The starting design is a 63-residue helical minibinder with no reliably predicted position on its target, a Pleurocapsales response regulator containing a CheY-like receiver domain and an HD-GYP domain. Nothing here is measured: the structures and the effects on binding are all computed.

The target sequence, which may cover just one domain: MSIQTRRILLIHPHDVIEEMMQLCLETIPDCEVITVNSGFEALEKASAEQIGAILLDLDETMPDLCWREICQNLRQNPLTNSIPLILLTATPQSQELLEFQQTKKIKAISKTFDLLNLTTQVSRLLKWN

The starting binder: PPLTPQYRAELLEILRAAFNRMDTLEPEILAAIGAGDTRRAARLIAEYERTRRRVIRLVRRLQ

This is the structural model for those sequences.
Amino acid sequence: MSIQTRRILLIHPHDVIEEMMQLCLETIPDCEVITVNSGFEALEKASAEQIGAILLDLDETMPDLCWREICQNLRQNPLTNSIPLILLTATPQSQELLEFQQTKKIKAISKTFDLLNLTTQVSRLLKWN
Amino acid sequence: PPLTPQYRAELLEILRAAFNRMDTLEPEILAAIGAGDTRRAARLIAEYERTRRRVIRLVRRLQ
């Protein structure tokens, strides 16, 4: 059997914020981050790779699918429907997101400039400490 | 693109912790090899190599 790696699929544009998120998230033990910058690429990687969690930035627009479509497709596909999905947004308490989080293994958390603190929150939510 | 002072400080914190983790892992890897614990040794070696690659990326980004 292969060694278990905690693989995060990060759906985010390739910019300085993404670079910092990857470096900070990879401080989680045994964690590797794969970043994609489109919805279709996210769906492909989520089904093709051994993904332990998906992080999706709601405040960034993907060129092909909106975040609702990405979430719906992930939950409709039996290969990906149980992968924990963490939604990053400035407004995690909006009524829409509260309703969306009723779906199994979807949580929204506040985006923060303190990316090491964000990493701690992600690790705690996933119970990867 | 240049790093903000805050991001630079965060990367330096990560770099220091990575060196400390590699120092901790070395004797644990040797102990696992000596005990014949192949699964534990492989897991620890994989973490060491990921951390080493992260150190290289951090050093390059901080320069």
């Amino acid at each position: 059997m292969s060694i278990q790696t905690r693989r995060i699929l990060l759906i985010h544009p390739h910019d300085v914020i993404e670079e910092m998120m990857q470096l900070c998230l990879e401080t989680i033990p045994d964690c590797e981050v794969i970043t994609v910058n489109s919805g279709f690429e996210a769906l492909e990687k989520a089904s093709a790779e051994q993904i332990g969690a998906i992080l999706l930035d709601l405040d960034e627009t993907m060129p092909d699918l909106c975040w609702r479509e990405i979430c719906q497709n992930l939950r409709q596909n039996p290969l990906t429907n149980s992968i924990p999905l963490i939604l990053l947004t400035a407004t995690p308490q909006s009524q829409e997101l509260l309703e969306f989080q009723q779906t199994k293994k979807i949580k929204a958390i506040s985006k923060t400039f303190d990316l090491l603190n964000l990493t701690t929150q992600v690790s705690r939510l996933l119970k990867w400490n | 693109p240049p790093l903000t002072p805050q991001y630079r400080a965060e990367l330096l914190e990560i770099l220091r912790a990575a060196f400390n983790r590699m120092d901790t892992l070395e004797p644990e890897i040797l102990a696992a090899i000596g005990a014949g614990d192949t699964r534990r040794a492989a897991r620890l070696i994989a973490e060491y190599e990921r951390t080493r690659r992260r150190v290289i990326r951090l050093v390059r980004r901080l320069q």

Each trial makes one or more replacements in the parent sequence, meaning the best design up to that point.

The first trial is R43M, in the binder's second helix, and for binding to the target it is predicted to be neutral. A positive charge gives way to a flexible hydrophobic side chain, but neither version settles into a dependable pose. Arg43 stays.

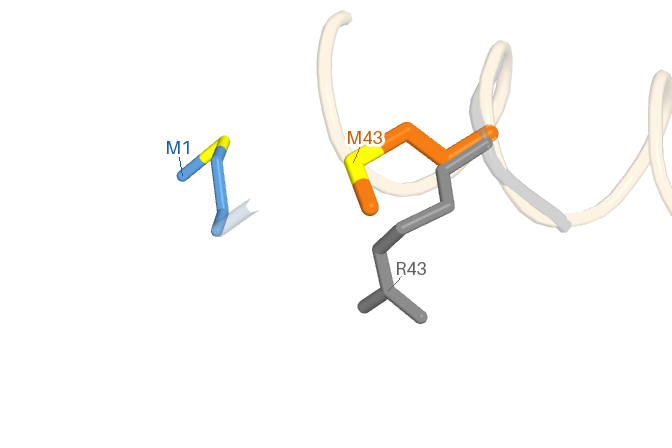
R43M near target Met1, with the old binder laid onto the new pose; close-ups show the old side chain in gray, the new one in orange and target residues in blue. Each close-up shows one of several predicted models, with close polar atoms joined by dashes; the discussion ignores those that don't recur across predictions.

With E47I, also in the second helix, the modelled association improves greatly. The binder now takes a defined position, yet Ile47 makes no consistent contact with the target, so direct contacts do not explain the gain. Trading a charge for a hydrophobic group may help the binder's own packing. E47I is carried forward.

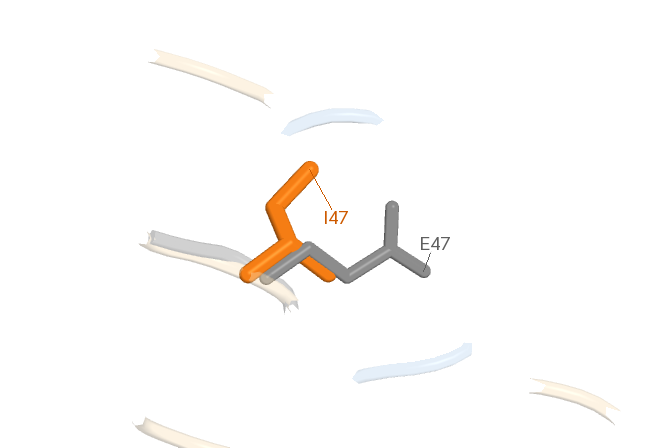
E47I, with the old binder laid onto the new pose and no target residue close enough to draw.

The predicted outcome of R57M is essentially no change. Arg57, farther along the same helix, forms a salt bridge with target Glu19, whereas methionine only brushes that residue. Binder Arg54 also stops packing against target Glu26. The bridge to Glu19 appears dispensable here, but with no gain the parent sequence keeps Arg57.

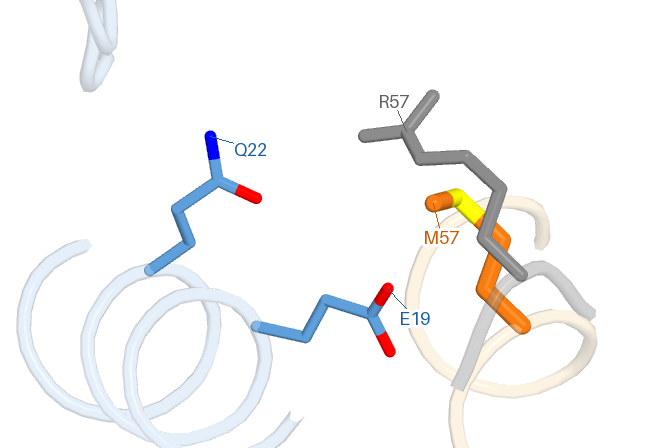
R57M beside target Glu19 and Gln22.

With I14P in the first helix, computed binding is far weaker than for the parent sequence. Ile14 nestles among target Met20, Leu23, Cys24 and Leu115, a hydrophobic patch, and the proline variant has no reliable pose. Proline lacks the backbone NH needed for helical hydrogen bonding, so it probably disturbs the helix as well as the packing.

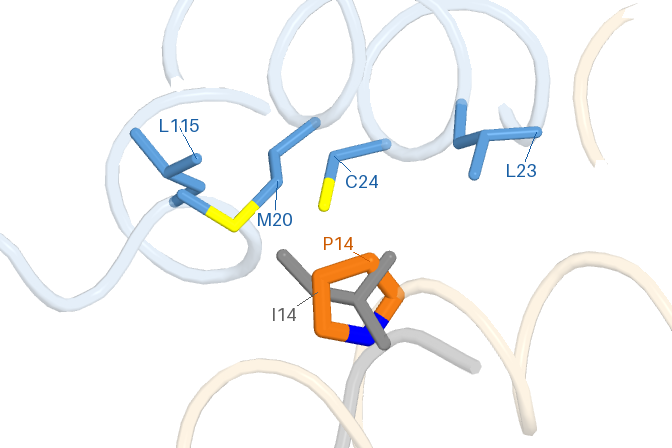
I14P with target Met20, Leu23, Cys24 and Leu115.

The I14Y variant should bind much less tightly than the parent sequence, according to the prediction. Tyrosine fits a helix more easily than proline does, but the defined pose disappears again. Its large ring and polar hydroxyl may not suit the space that isoleucine fills.

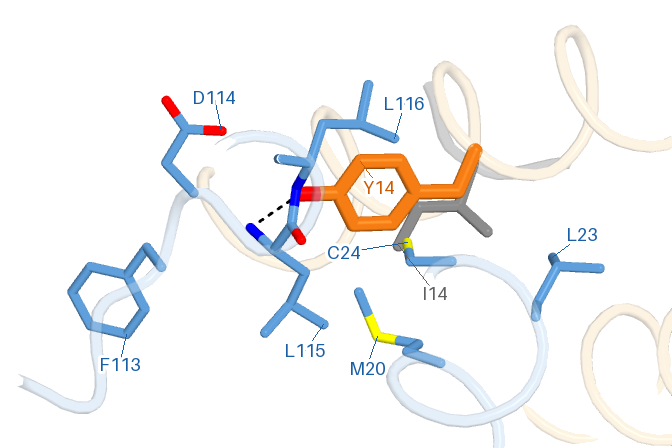
I14Y amid target Met20, Leu23, Cys24 and the stretch from Phe113 to Leu116.

Given R21T, the variant is expected to fall short of the parent sequence in binding. Both side chains, in the first helix, merely graze target Thr27. Binder Ala17 and Arg57 even gain packing against target Leu116 and Glu19, respectively. The contacts leave the loss unexplained, though threonine's low preference for helices could contribute.

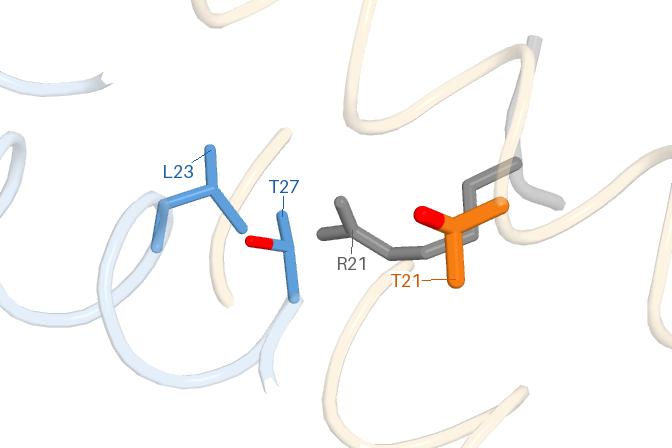
R21T near target Leu23 and Thr27.

For binding to the target, R54F is predicted to be detrimental. From the second helix, Arg54 lies along target Gln22, Leu23 and Glu26, forms a salt bridge with Glu26, and hydrogen bonds to Gln22 and the backbone of Val33. Phenylalanine instead meets target Val16, Glu19, Met20 and Leu23 in a different binder pose. That packing seems a poor exchange for arginine's polar network.

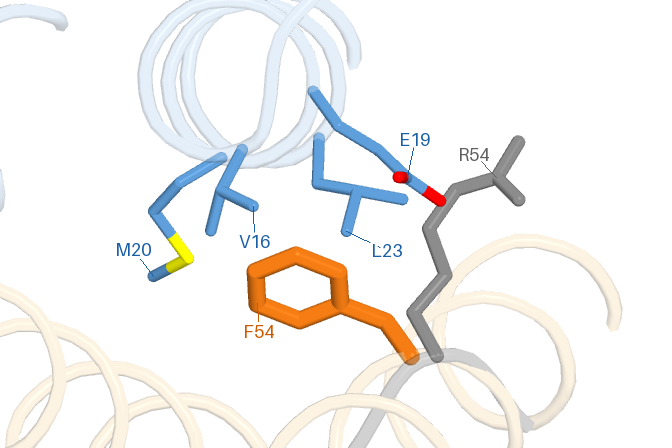
R54F with target Val16, Glu19, Met20 and Leu23, the old binder laid onto the new pose.

With L58F, the modelled association deteriorates. Leu58, late in the second helix, rests on target Met20, and the ring extends this to Glu19 and Leu23. Elsewhere, binder Ala17, Arg21 and Arg43 gain contacts, while Arg50 loses its packing against target Glu32. Touching more of the target need not mean a better fit, and the added bulk may shift how the helices sit.

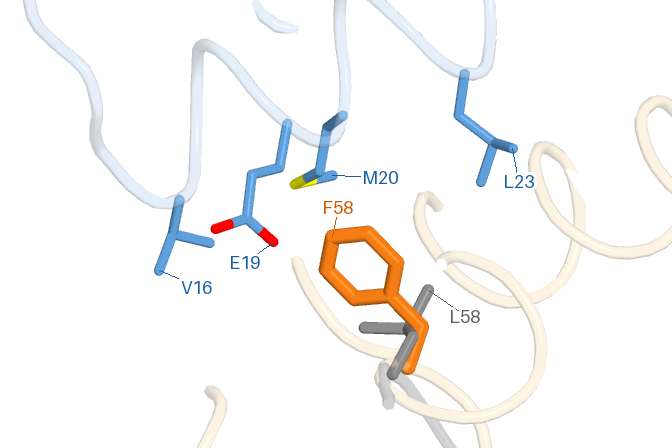
L58F with target Val16, Glu19, Met20 and Leu23, the old binder laid onto the new pose.

The computed outcome of R54N for engagement of the target is a large loss. Asparagine can form hydrogen bonds, but it is short and uncharged, and the variant cannot be placed with confidence. Together with R54F, this suggests that the position needs arginine's reach and charge to engage target Glu26 and the Val33 backbone.

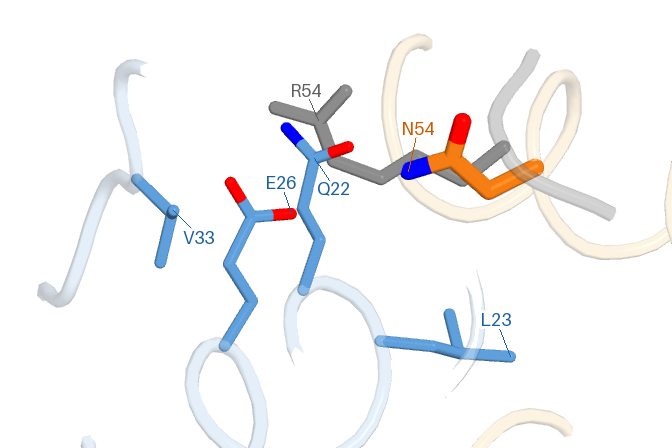
R54N with target Gln22, Leu23, Glu26 and Val33.

With L58T in place, predicted binding is far weaker than for the parent sequence. Where leucine leans on target Met20, threonine leaves the binder without a settled pose. Being shorter, more polar and less suited to a helix, it probably covers that methionine poorly.

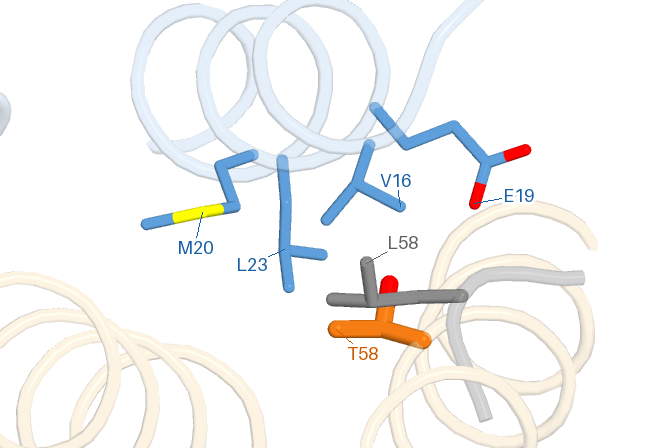
L58T beside target Val16, Glu19, Met20 and Leu23.

The Y7S variant is predicted to bind less tightly than the parent sequence. Early in the first helix, Tyr7 sits against target Ile17 and Phe113, while serine only just reaches Met20. New packing by binder Glu10 on target Leu115, and by binder Arg57 on target Glu19, apparently cannot make up for the missing nonpolar surface.

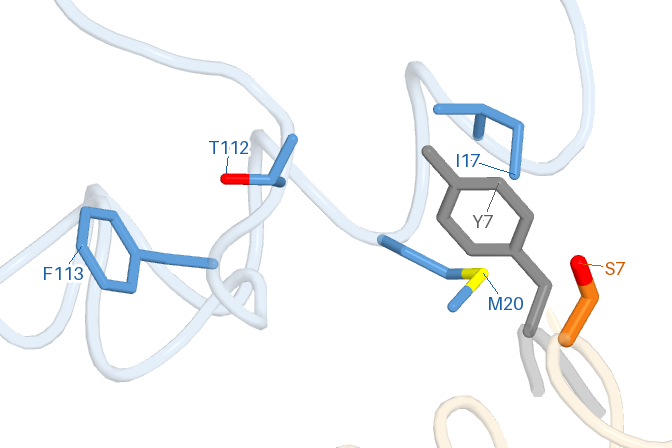
Y7S with target Ile17, Met20, Thr112 and Phe113.

Given Y7I and E10Q together, the variant is expected to surpass the parent sequence in binding by a wide margin. Ile7 keeps the contact with target Ile17 and trades Phe113 for Met20. Glu10 holds a negative charge close to target Asp114, and glutamine removes that likely repulsion. It retains the hydrogen bond to the backbone of target Leu115, packs against that residue, and adds a bond to the backbone of Phe113, consistent with an amide's ability to both donate and accept.

Binder Glu13 also gains contact with target Leu116, as does binder Leu58 with target Leu23. Neither replacement is tested alone, so the credit belongs to the pair, and both join E47I in the parent sequence.

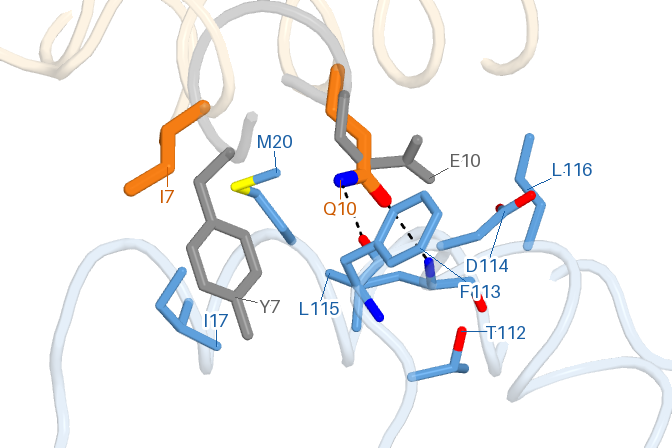
Y7I and E10Q with target Ile17, Met20 and the stretch from Thr112 to Leu116.

For binding to the target, L11I is predicted to be beneficial. Both isomers press against target Met20 from the first helix, and the contact changes lie elsewhere. Binder Val55 and Arg61 gain packing on target Leu23 and Glu19, respectively, while binder Ile7 loses target Ile17 and binder Leu58 loses target Glu19. The different branching may subtly reseat the helices. L11I is carried forward.

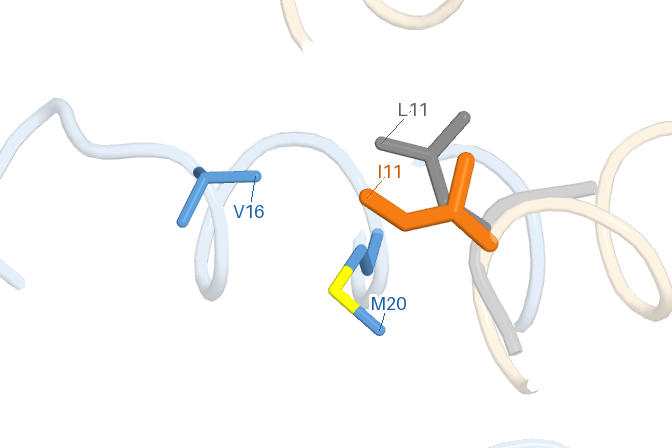
L11I beside target Val16 and Met20.

With I14D, the modelled association deteriorates sharply. In this parent sequence Ile14 fits against target Met20, Leu23 and Cys24, and with aspartate no dependable pose remains. Burying a charge in such a nonpolar patch is likely to be costly.

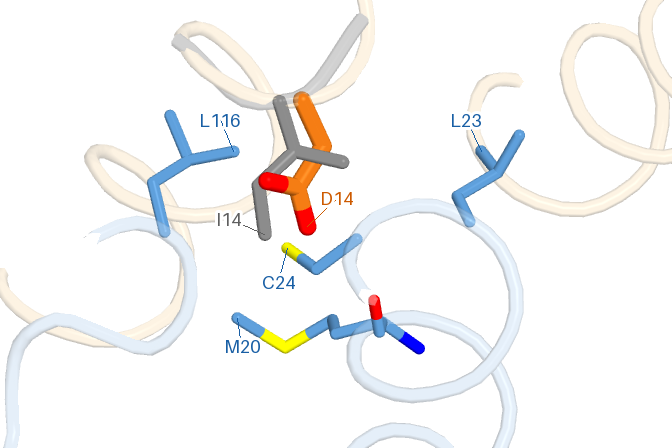
I14D with target Met20, Leu23, Cys24 and Leu116, the variant laid onto the earlier design's pose.

The predicted outcome of R40G with R57Y, both in the second helix, is a large loss of binding. Position 40 has no lasting target contact before or after. Tyr57 lies against target Val16 and Glu19 but gives up the salt bridge, and binder Arg50 and Arg54 lose their hydrogen bonds to the target backbone. Since R57M is about neutral in an earlier parent sequence, the bridge alone is an unlikely cause. Glycine may loosen the helix, or the ring may displace it, and this trial cannot separate the two.

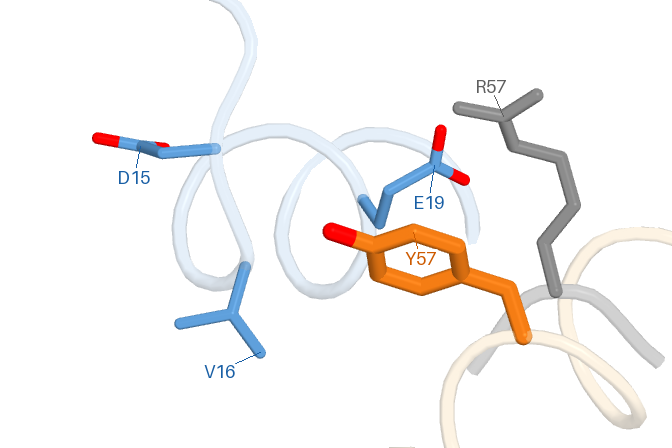
R57Y near target Asp15, Val16 and Glu19.

With L58N in place, computed binding is far weaker than for the parent sequence. Leu58 covers target Met20 and Leu23. Asparagine keeps Met20 and hydrogen bonds to target Glu19, but lets go of Leu23. Binder Leu3 also loses its packing on target Val16, as do binder Ile7 and Gln10 on target Met20. As with threonine, a small polar group seems unable to stand in for leucine.

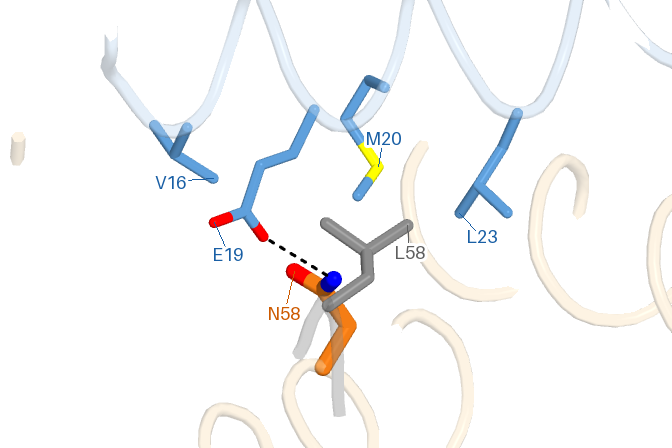
L58N with target Val16, Glu19, Met20 and Leu23.

The R50L variant is expected to bind less tightly than the parent sequence. Arg50 reaches from the second helix across target Glu26 and Glu32, making a salt bridge with Glu26 and a hydrogen bond to the Cys31 backbone. Leucine retains only the packing against Glu26. This acidic edge of the site appears to prefer a long, positively charged partner.

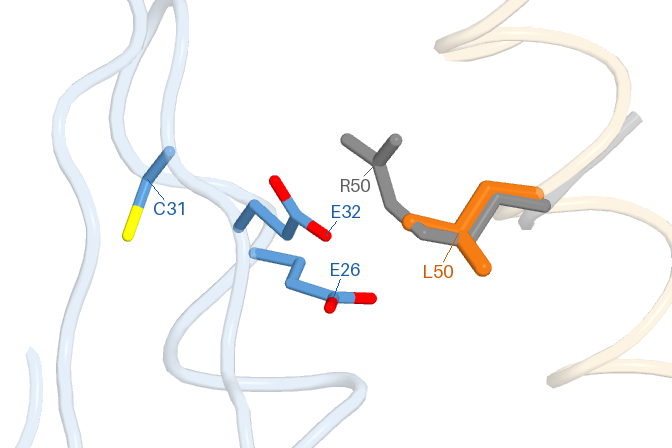
R50L beside target Glu26, Cys31 and Glu32.

Given L15F and A18R in the first helix, the variant is predicted to fall far short of the parent sequence in binding. Position 15 only skims target Leu23 with either side chain. Ala18 sits directly against Leu23, and arginine extends that contact to target Thr27. Despite new hydrogen bonds elsewhere, binder Leu3 and Val55 lose their hold on target Val16 and Leu23, respectively. Crowding is plausible, but neither replacement can be singled out.

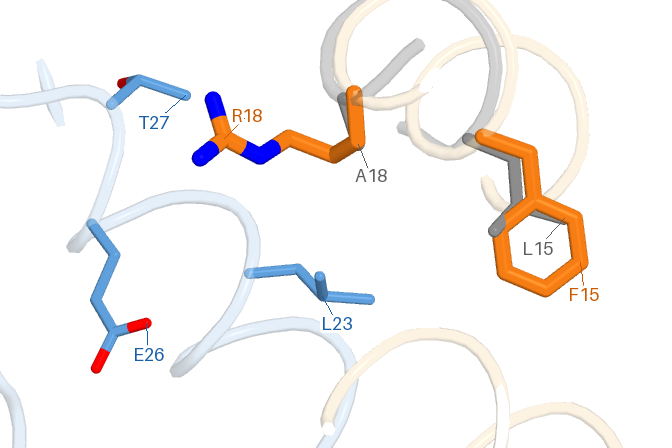
L15F and A18R with target Leu23, Glu26 and Thr27.

For binding to the target, L3I with R50M is computed to be detrimental. Leu3, in the binder's opening loop, touches target Val16. Isoleucine does not hold that contact, and binder Pro1 instead meets target Asp15, Val16 and Ile17. Met50 packs against target Glu26 without arginine's salt bridge or backbone hydrogen bond. This echoes R50L, although the loop change may also contribute.

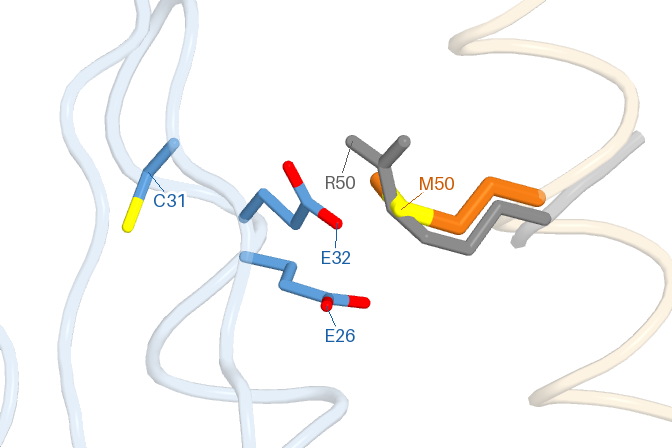
R50M beside target Glu26, Cys31 and Glu32.

The best design of the series carries Y7I, E10Q, L11I and E47I. It ranks far above the start in predicted binding and has a confidently modelled interface.

Its sequence: PPLTPQIRAQILEILRAAFNRMDTLEPEILAAIGAGDTRRAARLIAIYERTRRRVIRLVRRLQ

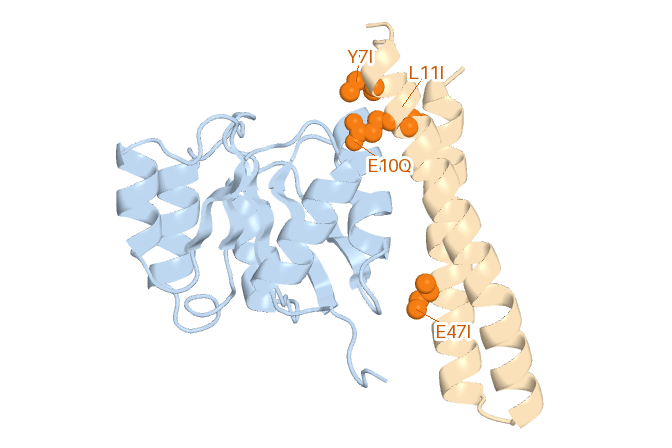
The whole final complex, with the target in pale blue, the binder in pale orange and the side chains that differ from the start as orange spheres.

The predictions favor a binder that covers the target's hydrophobic patch at Met20, Leu23 and Cys24 with medium-sized aliphatic side chains. Binder Ile7, Ile11, Ile14 and Leu58 do this, supported by Ala18 and Val55, with Leu3 on nearby target Val16. Shape appears to matter as well as hydrophobicity: isoleucine outranks leucine at position 11, and leucine outranks phenylalanine at 58. Isoleucine is also favored over glutamate at 47, despite making no steady contact with the target.

Around that patch, the models favor matched polar chemistry. A neutral amide at binder position 10, tested only alongside Ile7, bonds to the backbone of target Phe113 and Leu115 without placing a like charge beside Asp114. Arginines at binder positions 50 and 54 pair with target Glu26 and reach the backbone of Cys31 and Val33. Binder Arg57 and Arg61 pair with target Glu19, though methionine is tolerated at 57.

The binder changes to avoid, on these predictions, are proline, tyrosine or aspartate at 14, small polar residues at 7 and 58, threonine at 21, and trading arginine for the uncharged residues tried at 50 and 54. The pairs R40G with R57Y and L15F with A18R are also strongly disfavored.